# Tuning a minibinder against a bacterial DUF302 protein

A tyrosine sits among the β-strands of this bacterial DUF302 domain-containing protein, with a leucine-bearing loop nearby. Our 71-residue helical minibinder is modelled across both strands and loop. Every structure and outcome here comes from computation, not measurement.

The target: MKSIRAYDYVNHPYSRVKAALSRDAETIFREATQRAGDRMREVVSELHVNIGGIEVGTDVTIESQVLEDRPKSPGLSPILVLGLEWKSAHLPALFPVMHGKLSVYPLTPSETQLDFSGTYDKPLGVLGDAIDAVVGRRIAEASVDRFVKDIAAYLRKELGKEQVG

The starting binder: GDPELDRIKALLRAGDYRGFLEAARRFLRRNPNEDNFRALPSEDELRRMPPRDRMEFGRILNESQEALAAQ

The two are predicted to dock like this:
Amino acid sequence: MKSIRAYDYVNHPYSRVKAALSRDAETIFREATQRAGDRMREVVSELHVNIGGIEVGTDVTIESQVLEDRPKSPGLSPILVLGLEWKSAHLPALFPVMHGKLSVYPLTPSETQLDFSGTYDKPLGVLGDAIDAVVGRRIAEASVDRFVKDIAAYLRKELGKEQVG
Amino acid sequence: GDPELDRIKALLRAGDYRGFLEAARRFLRRNPNEDNFRALPSEDELRRMPPRDRMEFGRILNESQEALAAQ
Repeated sequence: MKSIRAYDYVNHPYSRVKAALSRDAETIFREATQRAGDRMREVVSELHVNIGGIEVGTDVTIESQVLEDRPKSPGLSPILVLGLEWKSAHLPALFPVMHGKLSVYPLTPSETQLDFSGTYDKPLGVLGDAIDAVVGRRIAEASVDRFVKDIAAYLRKELGKEQVG
Repeated sequence: GDPELDRIKALLRAGDYRGFLEAARRFLRRNPNEDNFRALPSEDELRRMPPRDRMEFGRILNESQEALAAQ
């Protein structure tokens, strides 16, 4: 199996980030998945990858589940771990990672890290048969990076509304 | 206080972020209690770290916490 890791952080305390993720998970992950699909299509176009007219980055759904929710205790930081599963209604599989985890934990009293890890067996599912493996990995990394950055951007926007308005 | 922690703080003050991260990783493998290590970098010092090094520090802390929780 091959792995992909991506990180970002938000300038908000863990408790607030956790609350926003718990409240808005479906919206956050759906929108971040759509943006990652958009990014996938951009990179495919920029690299002139021949995908035989197959539409990529659309009709991908994501489900999440809480794998771990550990509270703060003496000498031990809190953490939230979400399992992420992507499904595509169309062949080939459109999101490069079908399984992943998002680990959420404090960096400082005022900052929270988003730590994504995922694995895959085939680069981009059936698209992997038609795409150079190095190019396929570059597409996957760009999409996953976009996914995590969009989660962070959503959180900054939502949590910033209270401070601004 | 602790001479090892003093050395780690000196690396951070000197801007030797690779050295800081390496020393921090070794220290936390032996002493996984996060309270001991979260006092090393101030919030200002963390903000001054390049983003890649800062996020790597977060990973090091999280790895030590996972090890501690598994005991």

Each variant is made from, and compared with, the best design so far, called the parent. Substitutions are always in the binder.

Variant 1 is L46R/R59Q. L46, in helix 4, grazes target L107 and T108, while R59, in helix 5, lies against target Y7, close to the like-charged R5. The model says the pair weakens the interface. It finds no reliable pose, so the cost could come from placing a charge beside L107, from losing the contact with Y7, or both.

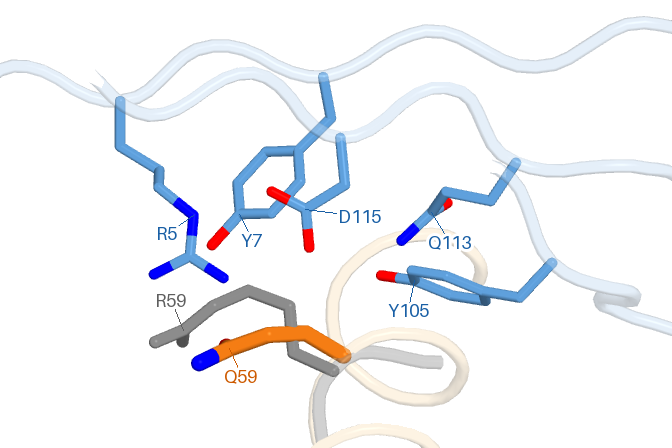
R59Q near target R5, Y7, Y105, Q113 and D115, with the old side chain gray, the new one orange and target residues blue. In every panel, a dashed line is a polar contact in that particular model; the text follows the consensus of the predictions, so the two can differ.

Variant 2 is G58S. This helix 5 glycine lightly touches target Y105, L107 and Q113. Introducing serine is predicted to impair binding, and the complex has no trustworthy pose. The helix probably lies so close to the strands here that even a small side chain crowds them.

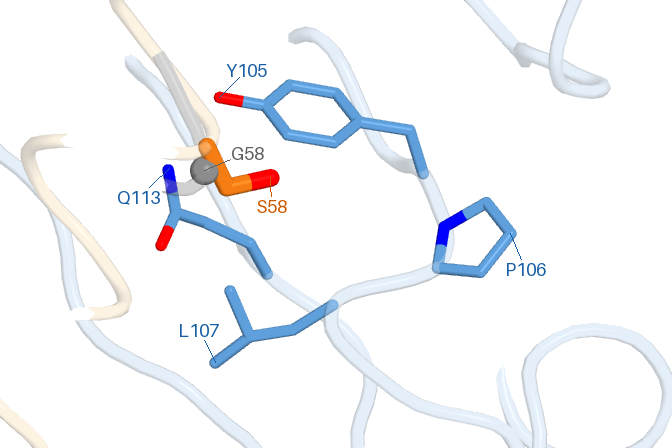
G58S with target Y105, P106, L107 and Q113.

Variant 3 is D35F/M55A. D35, in helix 3, just reaches target G75. M55, in helix 5, rests on target Y7, D8, Y9 and Q113 and makes a backbone hydrogen bond to Q113. With both substitutions, the binder is expected to bind worse. No dependable pose emerges. Alanine could hardly cover the surface that methionine does, though F35 may share the blame.

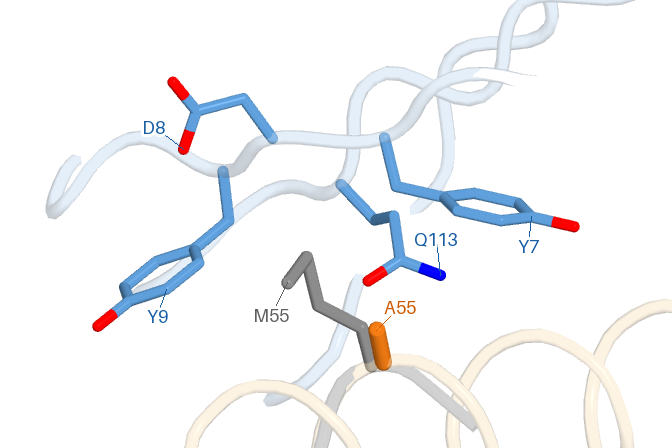
M55A laid onto the parent's pose, with target Y7, D8, Y9 and Q113.

Variant 4 is S64A, at a helix 5 position with no lasting target contact. The substitution favors binding in the model, and this variant becomes the parent. A64 makes no steady contact either, but its neighbor Q65 gains a hydrogen bond to the backbone of target G75. Alanine suits helices better than serine does, so it may steady the segment that faces the loop.

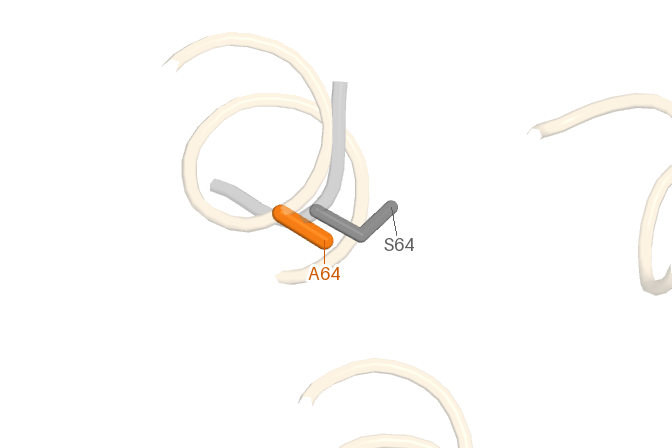
S64A, with no target residue close enough to draw.

Variant 5 is D35Y/R54L. In the new parent, D35 hydrogen-bonds to the backbone of target G75. R54, in helix 5, hydrogen-bonds to target Y9, leans on L107 and forms a salt bridge with E111. Swapped into the parent, the pair sharply impairs predicted binding and leaves the pose unresolved. Leucine can supply neither of the arginine's polar interactions, a plausible cause, although the tyrosine's effect cannot be separated out.

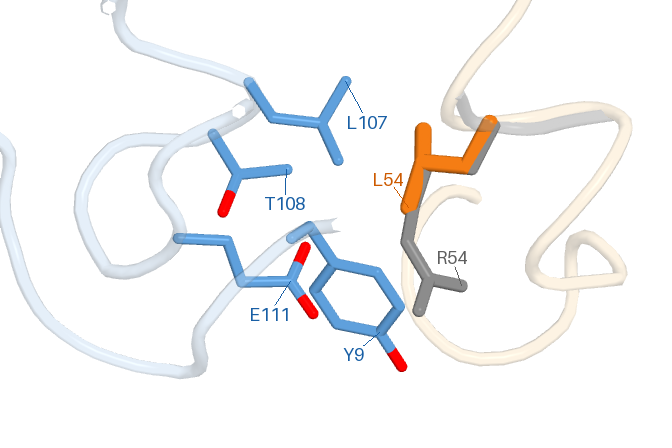
R54L laid onto the parent's pose, with target Y9, L107, T108 and E111.

Variant 6 is P51T/N62Q, both in helix 5. P51 brushes target Y9, and N62 sits against target Y105. This variant seems, in the model, to bind less strongly than the parent. T51 does settle onto Y9, and Q62 reaches I79 as well as Y105. However, binder E34 loses its salt bridge with target K72 and its packing on S77, and D35 loses its bond to G75. Extra contact with the strands may shift the binder away from the loop.

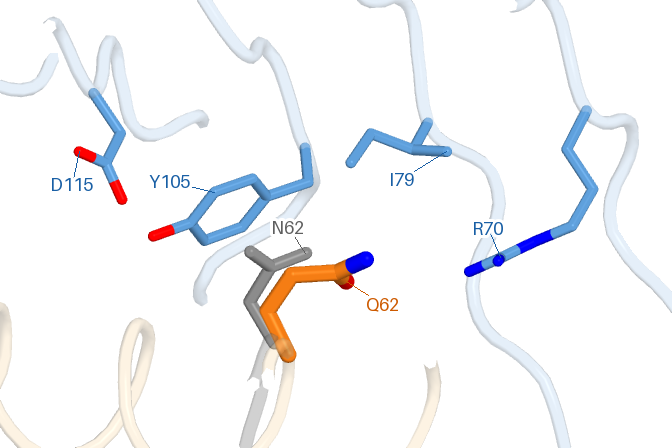
N62Q with target R70, I79, Y105 and D115.

Variant 7 is G58I/E63W. G58 still skims target Y105, L107 and Q113, while E63, also in helix 5, has no consistent partner. The model says these substitutions greatly weaken the interface, and it cannot place the binder with confidence. As with serine, crowding at position 58 would explain it, but the bulky tryptophan may contribute.

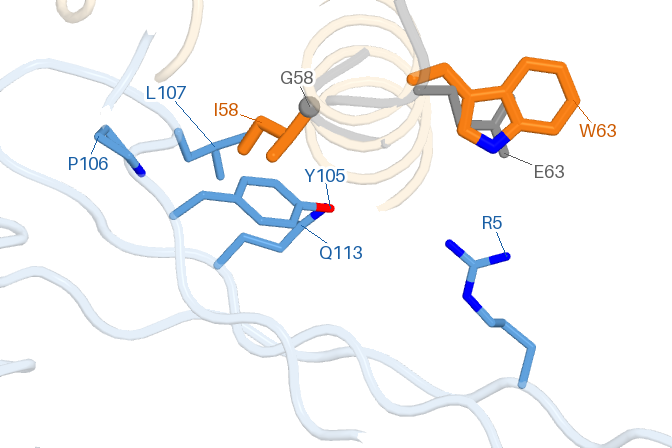
G58I/E63W laid onto the parent's pose, with target R5, Y105, P106, L107 and Q113.

Variant 8 is D35R, replacing the aspartate that bonds to the backbone of target G75. On its own, this substitution impairs predicted binding. R35 only grazes G75, binder E34 lets go of target K72 and packs no longer on S77, and binder E66 loses a salt bridge with target R70. A long, positive side chain probably sits poorly by a loop flanked by basic residues.

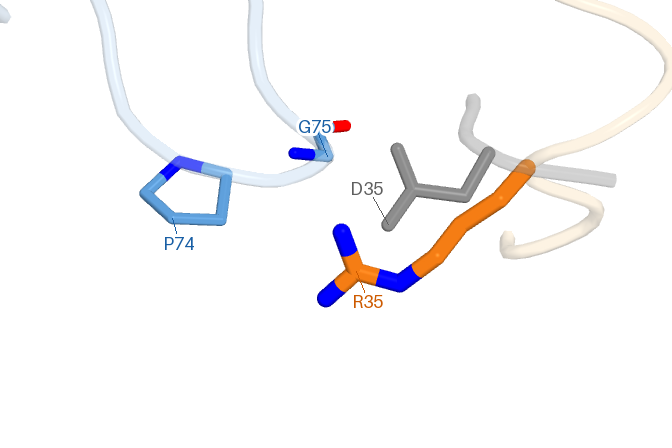
D35R with target P74 and G75, the parent laid onto the new pose.

Variant 9 is R38Q/E43L. R38, in helix 3, is near the like-charged target K72, and E43, in helix 4, hydrogen-bonds to target S110. With these substitutions, the binder should bind worse, according to the model. The pose is uncertain. Removing a repulsion ought to help, so the leucine is a reasonable suspect, but neither substitution is tested alone.

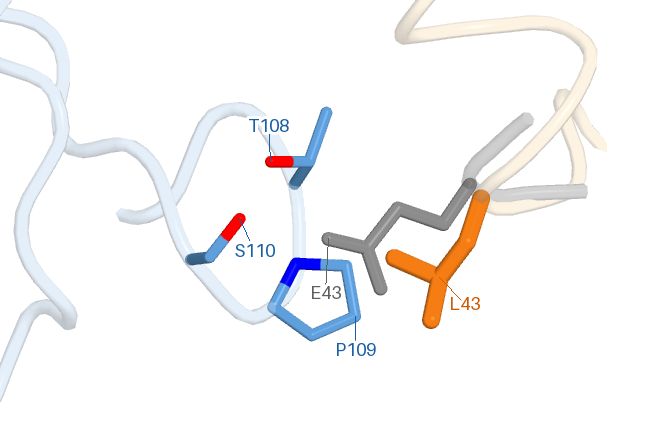
E43L laid onto the parent's pose, with target T108, P109 and S110.

Variant 10 is R47D/N62A. R47, in helix 4, hydrogen-bonds to target S110, and N62 rests on target Y105. The pair strongly disfavors binding in the prediction, with no credible pose. Aspartate would bring negative charge toward target E111, and alanine may be too short to meet Y105. Either could matter.

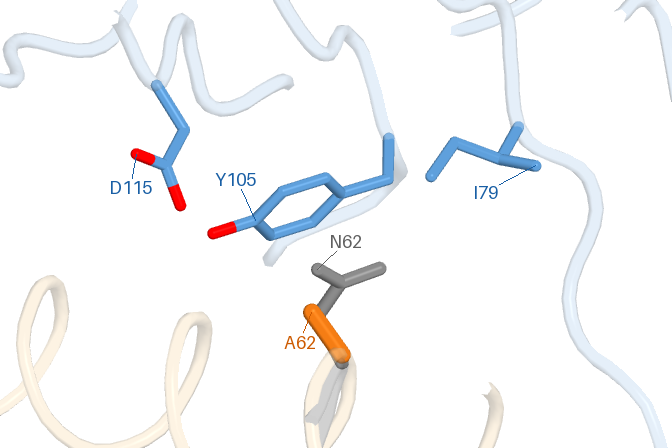
N62A laid onto the parent's pose, with target I79, Y105 and D115.

Variant 11 is E34P/R38A, both in helix 3. E34 forms a salt bridge with target K72 and both hydrogen-bonds to and packs against G75 and S77. R38 still lies near K72. Swapped in together, they boost predicted binding, giving a new parent. P34 simply rests on G75, and A38 has no steady contact. Other hydrogen bonds vanish too, from binder D35 and Q65 to G75 and from E43 to S110, so the contacts do not readily explain the gain. Perhaps proline stiffens the start of the helix while alanine relieves the repulsion from K72.

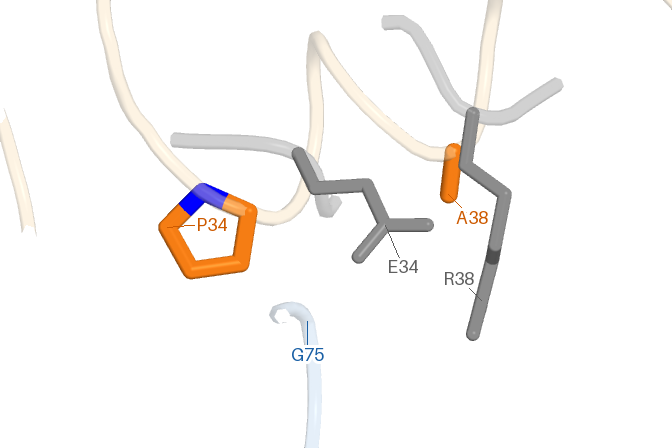
E34P/R38A with target G75, the parent laid onto the new pose.

Variant 12 is E56Q/Q65N, both in helix 5. E56 hydrogen-bonds to target Y7. Q65 lies on target L76 and hydrogen-bonds to S77, including its backbone. The variant appears to bind far less strongly than the parent in the model. Q56 hardly reaches Y7, and N65 keeps L76 and the backbone bond but loses the other bond to S77. Binder L68 gains contact with L76, while R59 leaves target R5. Asparagine may be too short for the loop, though the lost bond to Y7 could also count.

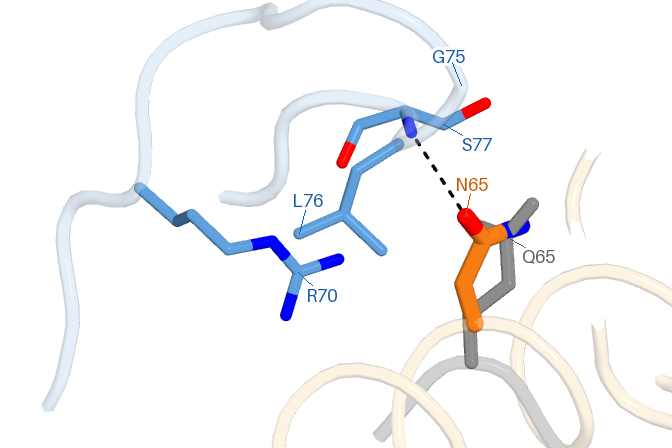
Q65N with target R70, G75, L76 and S77.

Variant 13 is N33S/R47L. N33, in a binder loop, has no regular target contact, and R47 hydrogen-bonds to target S110. The model says the pair strengthens the interface, and it is carried forward. S33 also stays clear of the target, L47 lightly touches T108 and E111, and binder R59 moves from target R5 to Y7. The bond to S110 is evidently dispensable. Leucine may suit the surface by T108, or serine may cap helix 3, but these light contacts settle little.

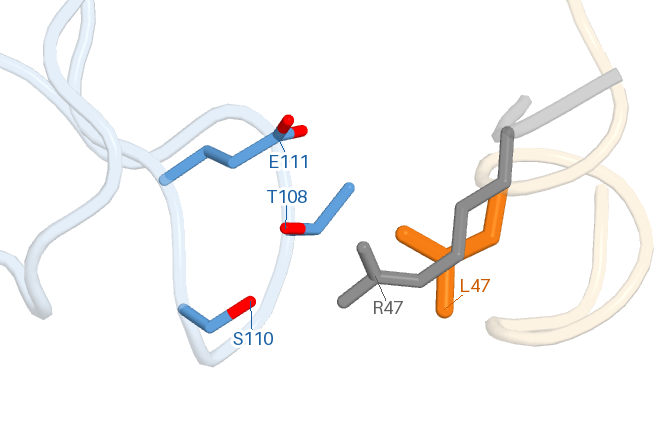
R47L with target T108, S110 and E111.

Variant 14 is P34S/F37N. In helix 3, P34 rests on target G75 and F37 on target L76. Introducing these polar residues is predicted to impair binding. Both only brush G75, position 37 no longer covers L76, and binder Q65 loses packing and a hydrogen bond with S77. The loop seems to prefer nonpolar rings here, though their separate roles are unknown.

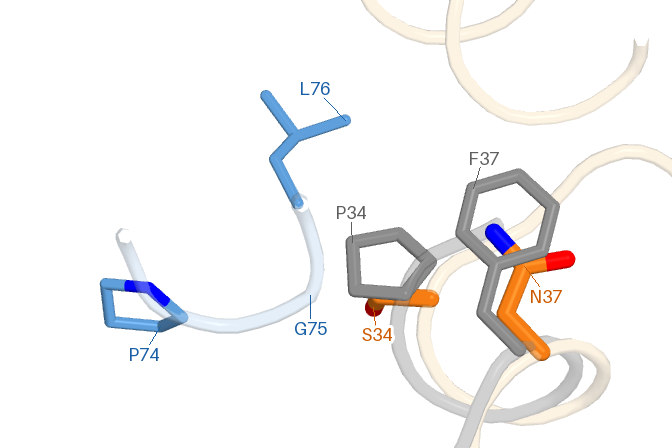
P34S/F37N with target P74, G75 and L76.

Variant 15 is N62V/A69L, both in helix 5. N62 lies against target Y105, and A69 just touches target R70. With this pair, the binder is expected to bind better, and the variant becomes the parent. V62 keeps the contact with Y105, and L69 packs against R70 and L76. Binder Q65 gains hydrogen bonds to R70 and the G75 backbone, and R59 returns to R5. Valine plausibly offers the aromatic ring a compact, nonpolar partner while leucine fills space beside the loop, so the credit stays with the pair.

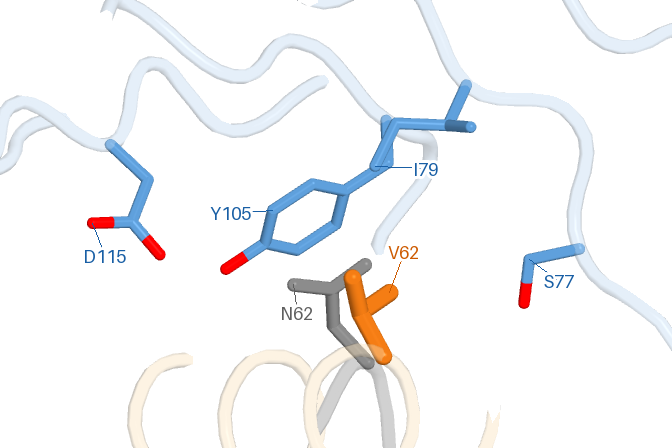
N62V with target S77, I79, Y105 and D115.

Variant 16 is A38S. In this parent, A38 grazes target G75. The substitution strongly disfavors predicted binding. S38 touches G75 just as lightly, but binder L47 loses its packing on target T108, and Q65 loses its bond to the G75 backbone. Local contacts do not account for so large an effect. Serine may loosen helix 3 and disturb how the whole binder sits.

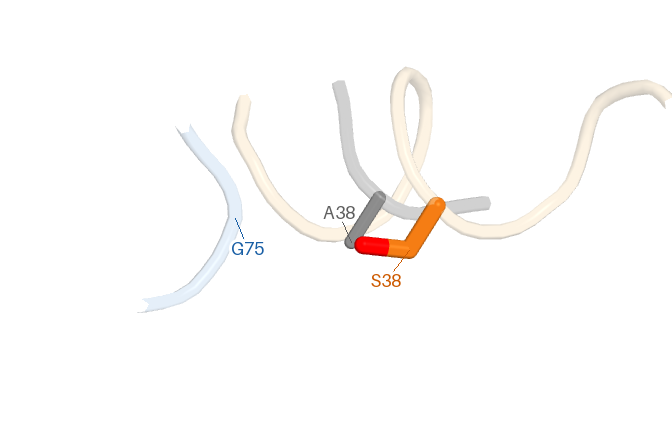
A38S with target G75.

The best design is variant 15, which carries N33S/E34P/R38A/R47L/N62V/S64A/A69L. Its modelled interface is confident, and it is predicted to bind far better than the starting design.

The final sequence: GDPELDRIKALLRAGDYRGFLEAARRFLRRNPSPDNFAALPSEDELLRMPPRDRMEFGRILVEAQEALLAQ

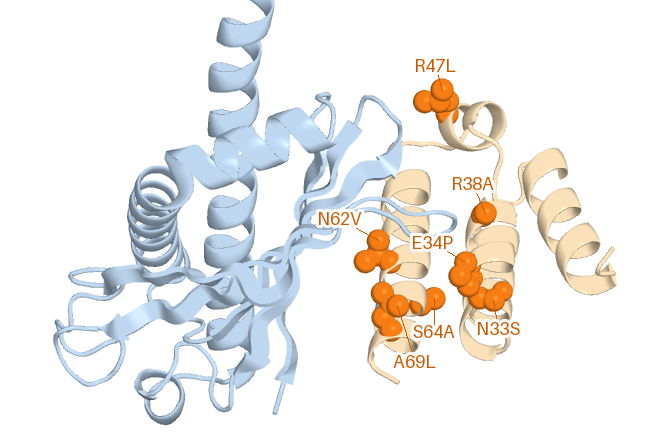
The final complex, with the target pale blue, the binder pale orange and side chains that differ from the start as orange spheres.

What does this target want? On its strands, the predictions favor a close-fitting helix 5: a long nonpolar M55 over target Y7, D8, Y9 and Q113, a positive R54 opposite E111, glycine at 58, and a compact V62 against Y105. Binder L46 and L47 add nonpolar contact with target T108.

At the target's G75–S77 loop, they favor nonpolar cover from binder P34, F37 and L69, with a full-length Q65 hydrogen-bonding to the loop and to R70. Binder E63 and E66 answer target R5 and R70 with negative charge, although their salt bridges are not tested directly.

Many of these preferences rest on paired substitutions. The clearest lessons come from single ones, where the predictions favor alanine over serine at both 38 and 64, and warn against arginine at 35 and even a side chain as small as serine's at 58.